The target is a PemK/MazF family toxin from a type II toxin-antitoxin system in Actinomycetes. Its site is a largely hydrophobic stretch of strands, bordered by loops and short helices that carry several acidic residues.

Target sequence: MTTNAAYPLRGRVYMADLGEDYGEKPYVIVSNNARNRALPSYLAVRVTTSAKPPLPSIVELTPEDPLAGRVLCDDIVILFEEDLQRDLGGLSLHTMLRVNQGLRHALAL

Starting minibinder, 73 residues: MVDISGMSEAQINLLMAEQLGALADEAGDYVSPKEIREVYRRARRQPSPKSAYVEFAELFGELARTVERRMAD

Predicted structure:
Amino acid sequence: MTTNAAYPLRGRVYMADLGEDYGEKPYVIVSNNARNRALPSYLAVRVTTSAKPPLPSIVELTPEDPLAGRVLCDDIVILFEEDLQRDLGGLSLHTMLRVNQGLRHALAL
Amino acid sequence: MVDISGMSEAQINLLMAEQLGALADEAGDYVSPKEIREVYRRARRQPSPKSAYVEFAELFGELARTVERRMAD
Repeated sequence: MTTNAAYPLRGRVYMADLGEDYGEKPYVIVSNNARNRALPSYLAVRVTTSAKPPLPSIVELTPEDPLAGRVLCDDIVILFEEDLQRDLGGLSLHTMLRVNQGLRHALAL
Repeated sequence: MVDISGMSEAQINLLMAEQLGALADEAGDYVSPKEIREVYRRARRQPSPKSAYVEFAELFGELARTVERRMAD
């Protein structure tokens, strides 16, 4: 599956705007691809450049990823298709494995 | 209003996201993504997910009633 897929793919990072006070922010798609194909809404978690305390649910990005910062797995949002502005690329497999664990910690799974 | 005592911040955030998604899915002809984002944005002005949920429940209820009125017209 390429970056030109007909629907957002899990692990891809999009710039999205959730309202005038928030501005355009990067989000990682975390909903599964069957859902992403079938529904025009997606679960996502925010990426921030702000310093954060070390927590299992906060995943530091690496140079292999398309942007710098950290993934806030506690900060789960819904995005609609029209909210997505720009595809920044996919997180590395290594980083997405850590995001999977961060979500498990955040959701007490 | 769901009892959120004992829920983690992520669970509360997911609850709010899923309630908004369900409204959009079931009544999408009667509510815009902008209106849904406004509920989310206003609720998240609160300093924590728990206090955000208190505001969310109020705002979501207002939006849901508005949507029900639109569906009846």

The binder's first helix lies against target L43, I76, I78 and L107. Its second covers target F80 and reaches target D21, D75 and D83 with arginines. Nothing here is measured in a lab: the structures and the effect of each step are computed predictions.

Step N13I+R44Y — predicted effect: strongly unfavorable for binding. Binder N13 hydrogen-bonds to the backbone of target D74, and binder R44 forms a salt bridge with target D75. Neither new side chain can fill its predecessor's role, and the variant has no reliable placement on the target.

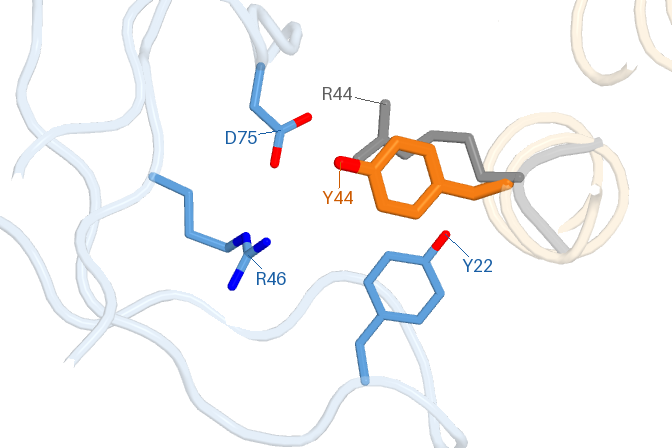
R44Y overlaid on the earlier pose near target Y22, R46 and D75, with the old side chain gray, the new one orange and target residues blue. Dashes in these pictures mark polar contacts in a single prediction; only those that persist from model to model count as bonds in the text.

There is reason to expect that E9D+D25A makes binding stronger, and the pair becomes the running best. Before and after, these first-helix positions only graze target D74 and L39, respectively, so the contacts do not explain the gain.

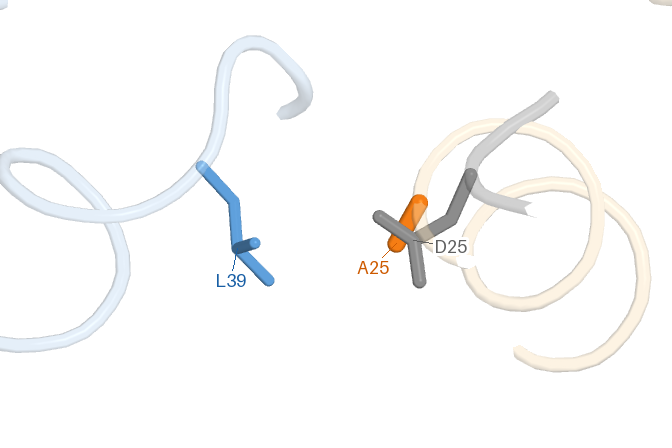
D25A beside target L39.

L14Y+R37K is expected to weaken binding. Binder L14 nestles against target L43, I76 and L107, whereas the larger, more polar tyrosine retains only L43. Lysine preserves the salt bridges to target E82 and D83 but leaves target L18 for F80. Either replacement could be responsible.

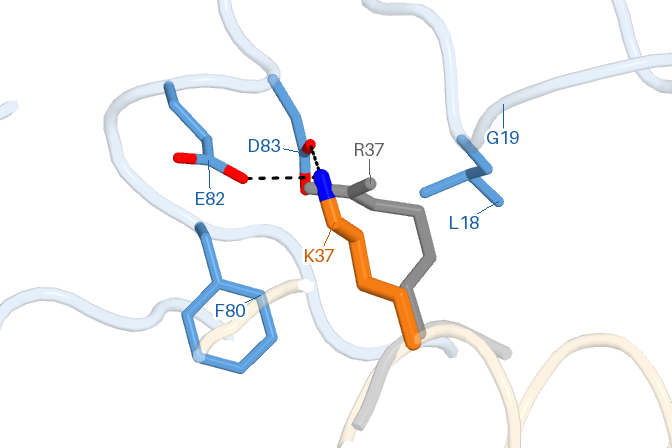
R37K among target L18, F80, E82 and D83.

Q11F+R37P, applied to this binder, yields a much looser predicted complex. Phenylalanine gives up the hydrogen bond to the backbone of target L107. Proline loses the salt bridges to target E82 and D83, and may also distort the second helix.

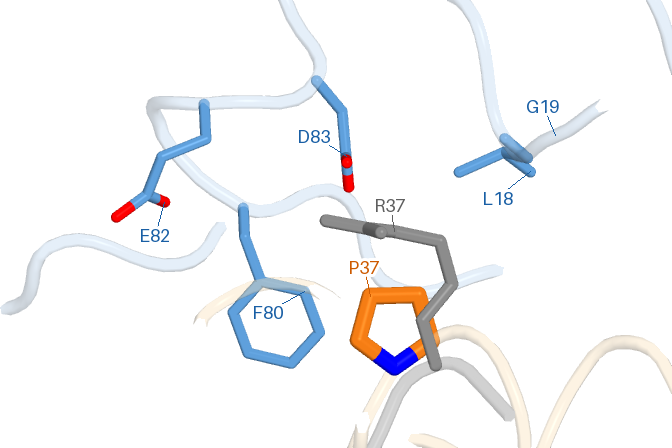
R37P near target F80, E82 and D83.

For A17L+R44N, the predicted effect on binding is strongly unfavorable, and no dependable pose emerges. Binder A17 sits against target I78, where leucine may not fit, while asparagine lacks the charge to pair with target D75.

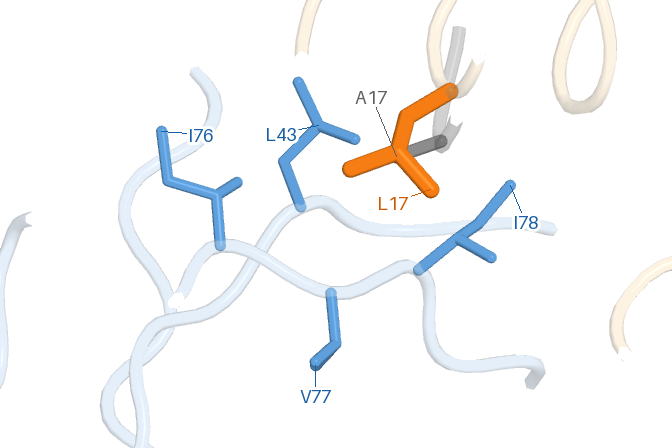
A17L facing target L43, I76, V77 and I78.

There is reason to expect that R37Y+R41V makes binding much weaker. Tyrosine rests on target L18 and F80, but valine hardly reaches target D21 and Y22. Both arginines' salt bridges disappear, a plausible cost along this acidic border.

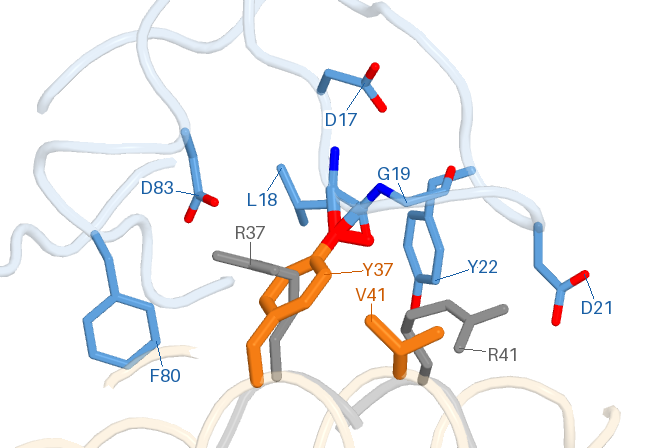
R37Y+R41V with target L18, D21, Y22, F80 and D83.

P33Y+I36L is expected to weaken binding. Binder position 33 moves from target F80 and E82 to target P40, while leucine stays on F80. The whole binder shifts, and its first helix loses contacts, perhaps to make room for the tyrosine.

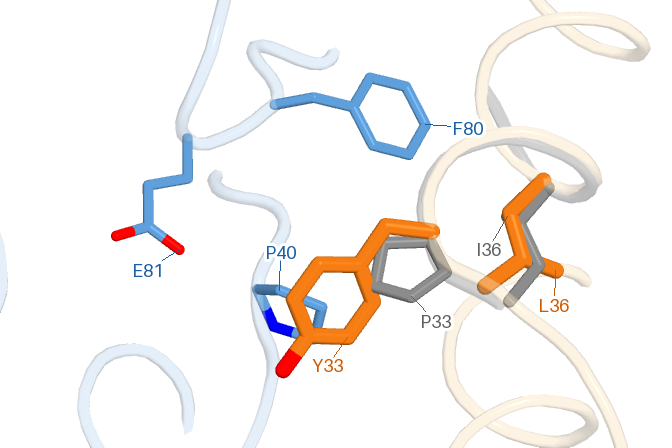
P33Y+I36L near target P40, F80 and E81, with the old binder overlaid on the new pose.

I36M+R44E yields a binder predicted to be about equivalent to the running best, and is not kept. Methionine still covers target F80. Glutamate trades the salt bridge with target D75 for a hydrogen bond to target Y22, suggesting that this bridge is replaceable.

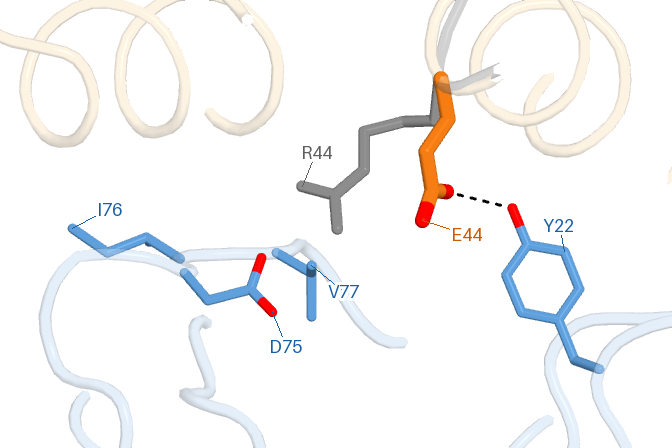
R44E near target Y22 and D75.

Step A10M+R41F — predicted effect: strongly unfavorable for binding. Binder A10 is tucked against target D74, A106 and L107, where methionine may be too long. Phenylalanine cannot keep the salt bridge to target D21. Without a trustworthy pose, both explanations remain tentative.

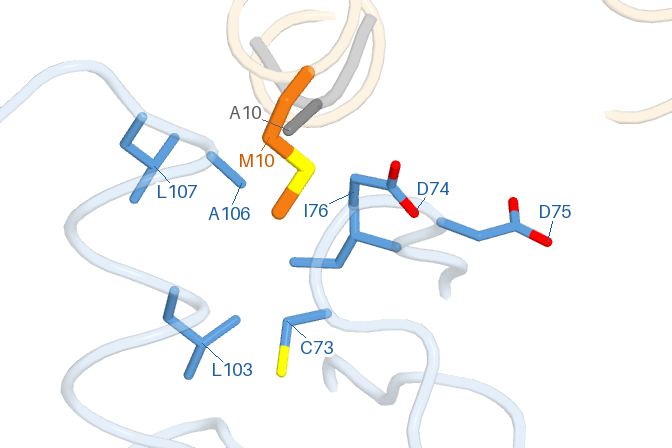
A10M among target D74, A106 and L107.

There is reason to expect that A10F makes binding much weaker. Again the binder has no convincing placement, and this time one replacement is enough. The first helix probably approaches the target too closely here to admit a large side chain.

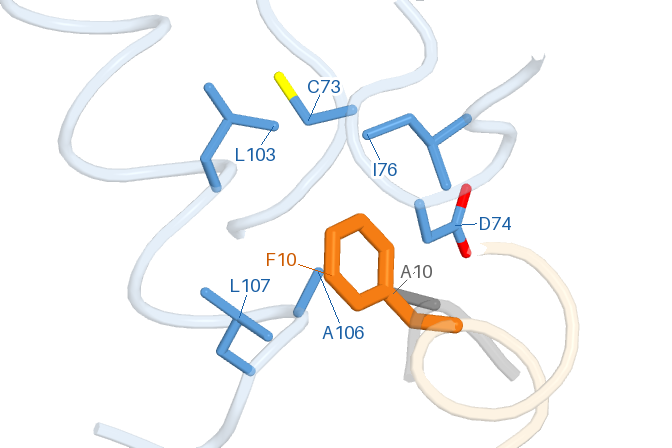
A10F among target D74, L103, A106 and L107.

N13R+L23F is expected to weaken binding. Arginine keeps the backbone hydrogen bond to target D74 and adds a salt bridge, but binder L14 loses touch with target I76. Binder position 23 makes no lasting target contact either way, so any effect there is probably indirect. An added salt bridge does not guarantee a gain.

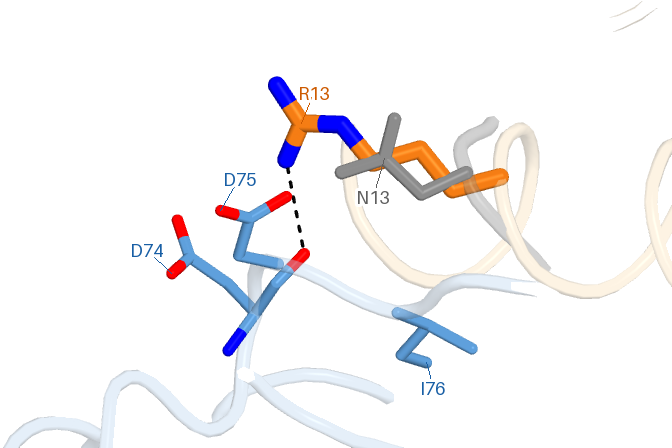
N13R beside target D74, D75 and I76.

L14F+A25R, applied to this binder, yields looser predicted binding. Phenylalanine keeps leucine's partners, although binder A10 comes away from target L107. Arginine reaches target L39 but brings its positive charge near target R35. Crowding, repulsion or both may be at work.

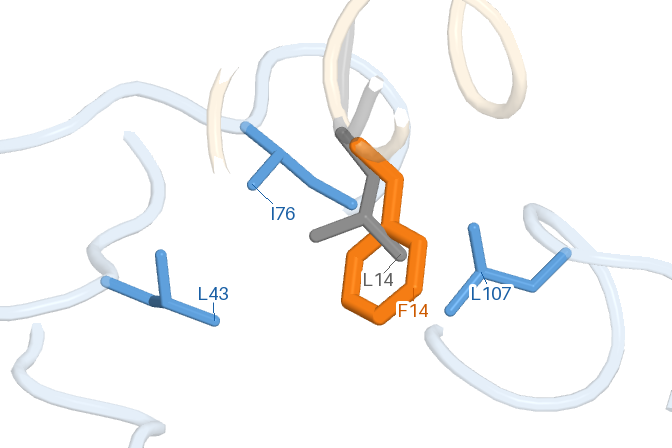
L14F against target L43, I76 and L107.

For R41W, the predicted effect on binding is roughly neutral, so the running best stands. Tryptophan loses the salt bridge to target D21 but still lies against target Y22, and binder Y40 gains a hydrogen bond to the backbone of target I76. These contacts may offset the loss.

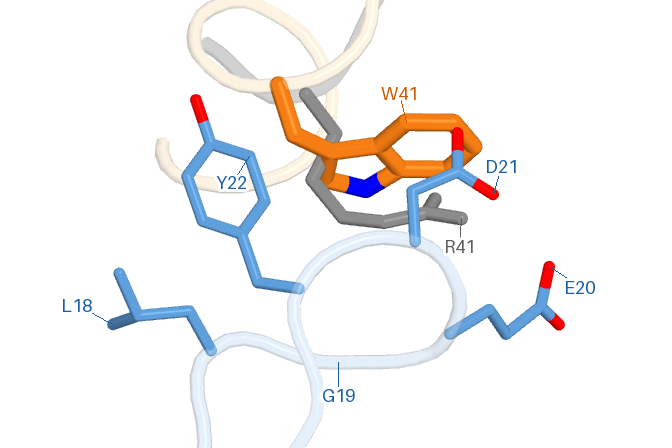
R41W near target D21 and Y22.

There is reason to expect that S8T+I36L makes binding much stronger, and both replacements are carried forward. Threonine, in the loop before the first helix, keeps the hydrogen bond to the backbone of target A106, and leucine remains on target F80. No new contact explains the gain, though a subtly better fit might. I36L also appears in the unfavorable pair with P33Y, and neither replacement is tested alone.

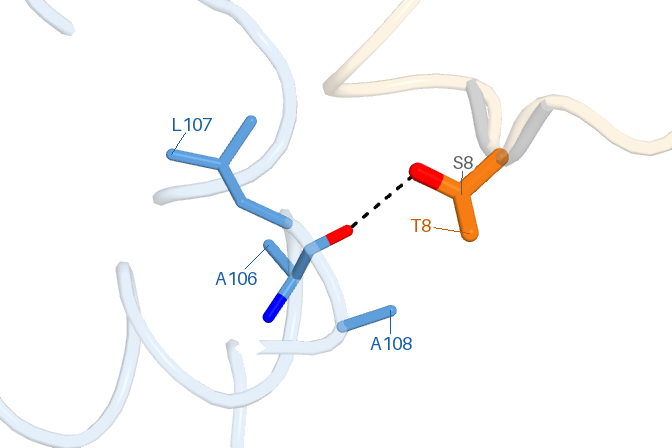
S8T beside target A106, L107 and A108.

D9H+L14S is expected to weaken binding. Histidine removes a negative charge near target D74, which might seem helpful. Serine, however, scarcely reaches target L43, I76 and L107, and losing that hydrophobic contact probably outweighs any relief.

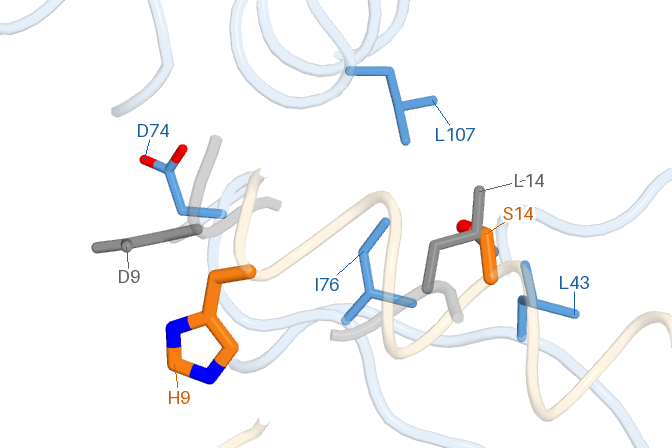
D9H+L14S with target L43, D74, I76 and L107.

Y40D, applied to this binder, yields tighter predicted binding and becomes the running best. Tyrosine on the second helix rests against target L18 and V77, whereas aspartate merely brushes target Y22. These contacts do not account for the improvement.

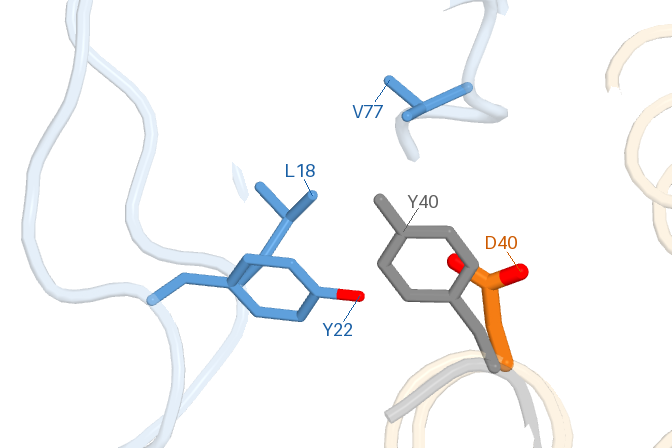
Y40D near target L18, Y22 and V77.

Step E18R+R37M — predicted effect: strongly unfavorable for binding. Binder position 18 has little to do with the target before or after. Methionine lies against target L18 and F80 but loses arginine's salt bridge to target D83 and its hydrogen bond to the backbone of target I78, making it the likelier cause.

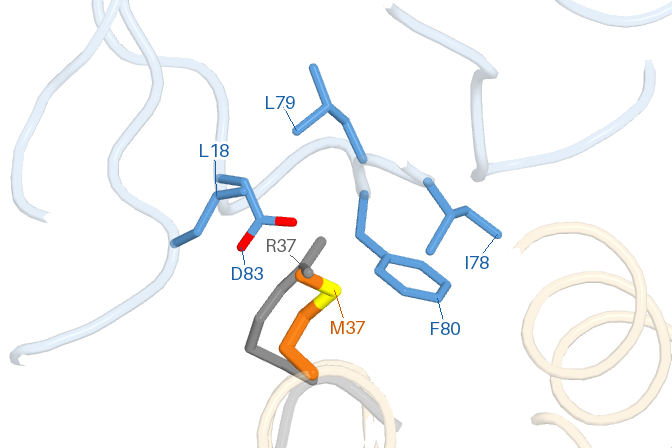
R37M among target L18, I78, F80 and D83.

There is reason to expect that A17I+R44L makes binding much weaker. Isoleucine touches more of the hydrophobic strands, yet binder A10 and N13 lose their hold on target D74, as though the added bulk displaces the helix. Leucine also forfeits the salt bridge to target D75 and a hydrogen bond to the backbone of target I76.

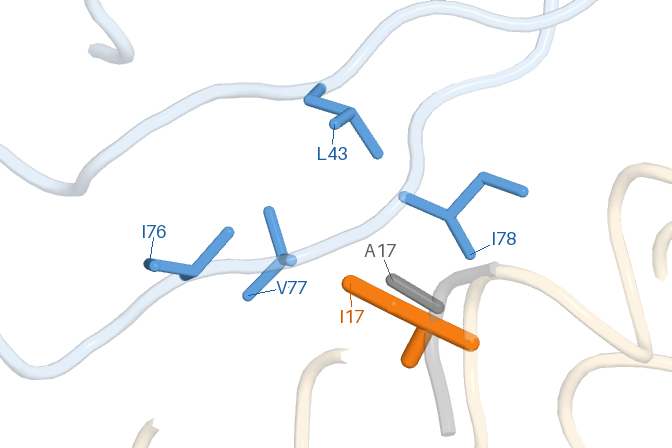
A17I against target L43, I76, V77 and I78.

The best design overall carries S8T+E9D+D25A+I36L+Y40D. It has a confidently modelled interface and is predicted to bind much better than the start.

Final sequence: MVDISGMTDAQINLLMAEQLGALAAEAGDYVSPKELREVDRRARRQPSPKSAYVEFAELFGELARTVERRMAD

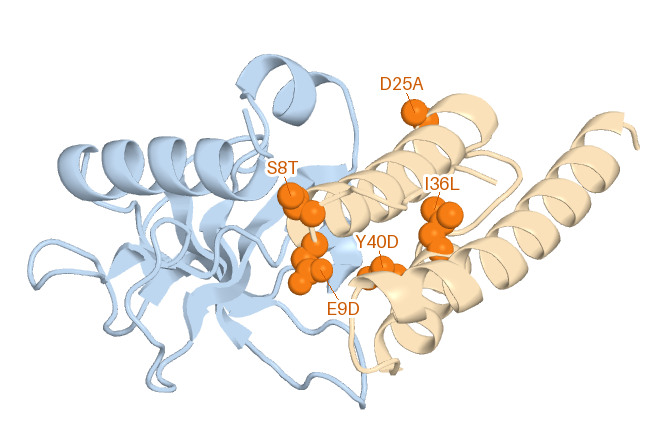
The final complex, with the target pale blue, the binder pale orange and side chains that differ from the start as orange spheres.

On the binder's first helix, the predictions favor a close fit: alanine at position 10, probably alanine at 17, and leucine at 14 against target L43, I76 and L107. Around these, the polar side chains of binder T8, Q11 and N13 hydrogen-bond to the target's backbone. On the second helix, they favor binder P33 and L36 over target F80, and R37 reaching target D83. Every variant lacking R37 fares worse, though each carries another replacement too.

The predictions leave more freedom further along that helix, preferring aspartate to tyrosine at binder position 40 and tolerating tryptophan at 41 or, alongside I36M, glutamate at 44. The clearest thing to avoid is bulk at binder position 10. The paired steps also argue against enlarging position 17, making 14 aromatic or small and polar, and placing a positive charge near target R35.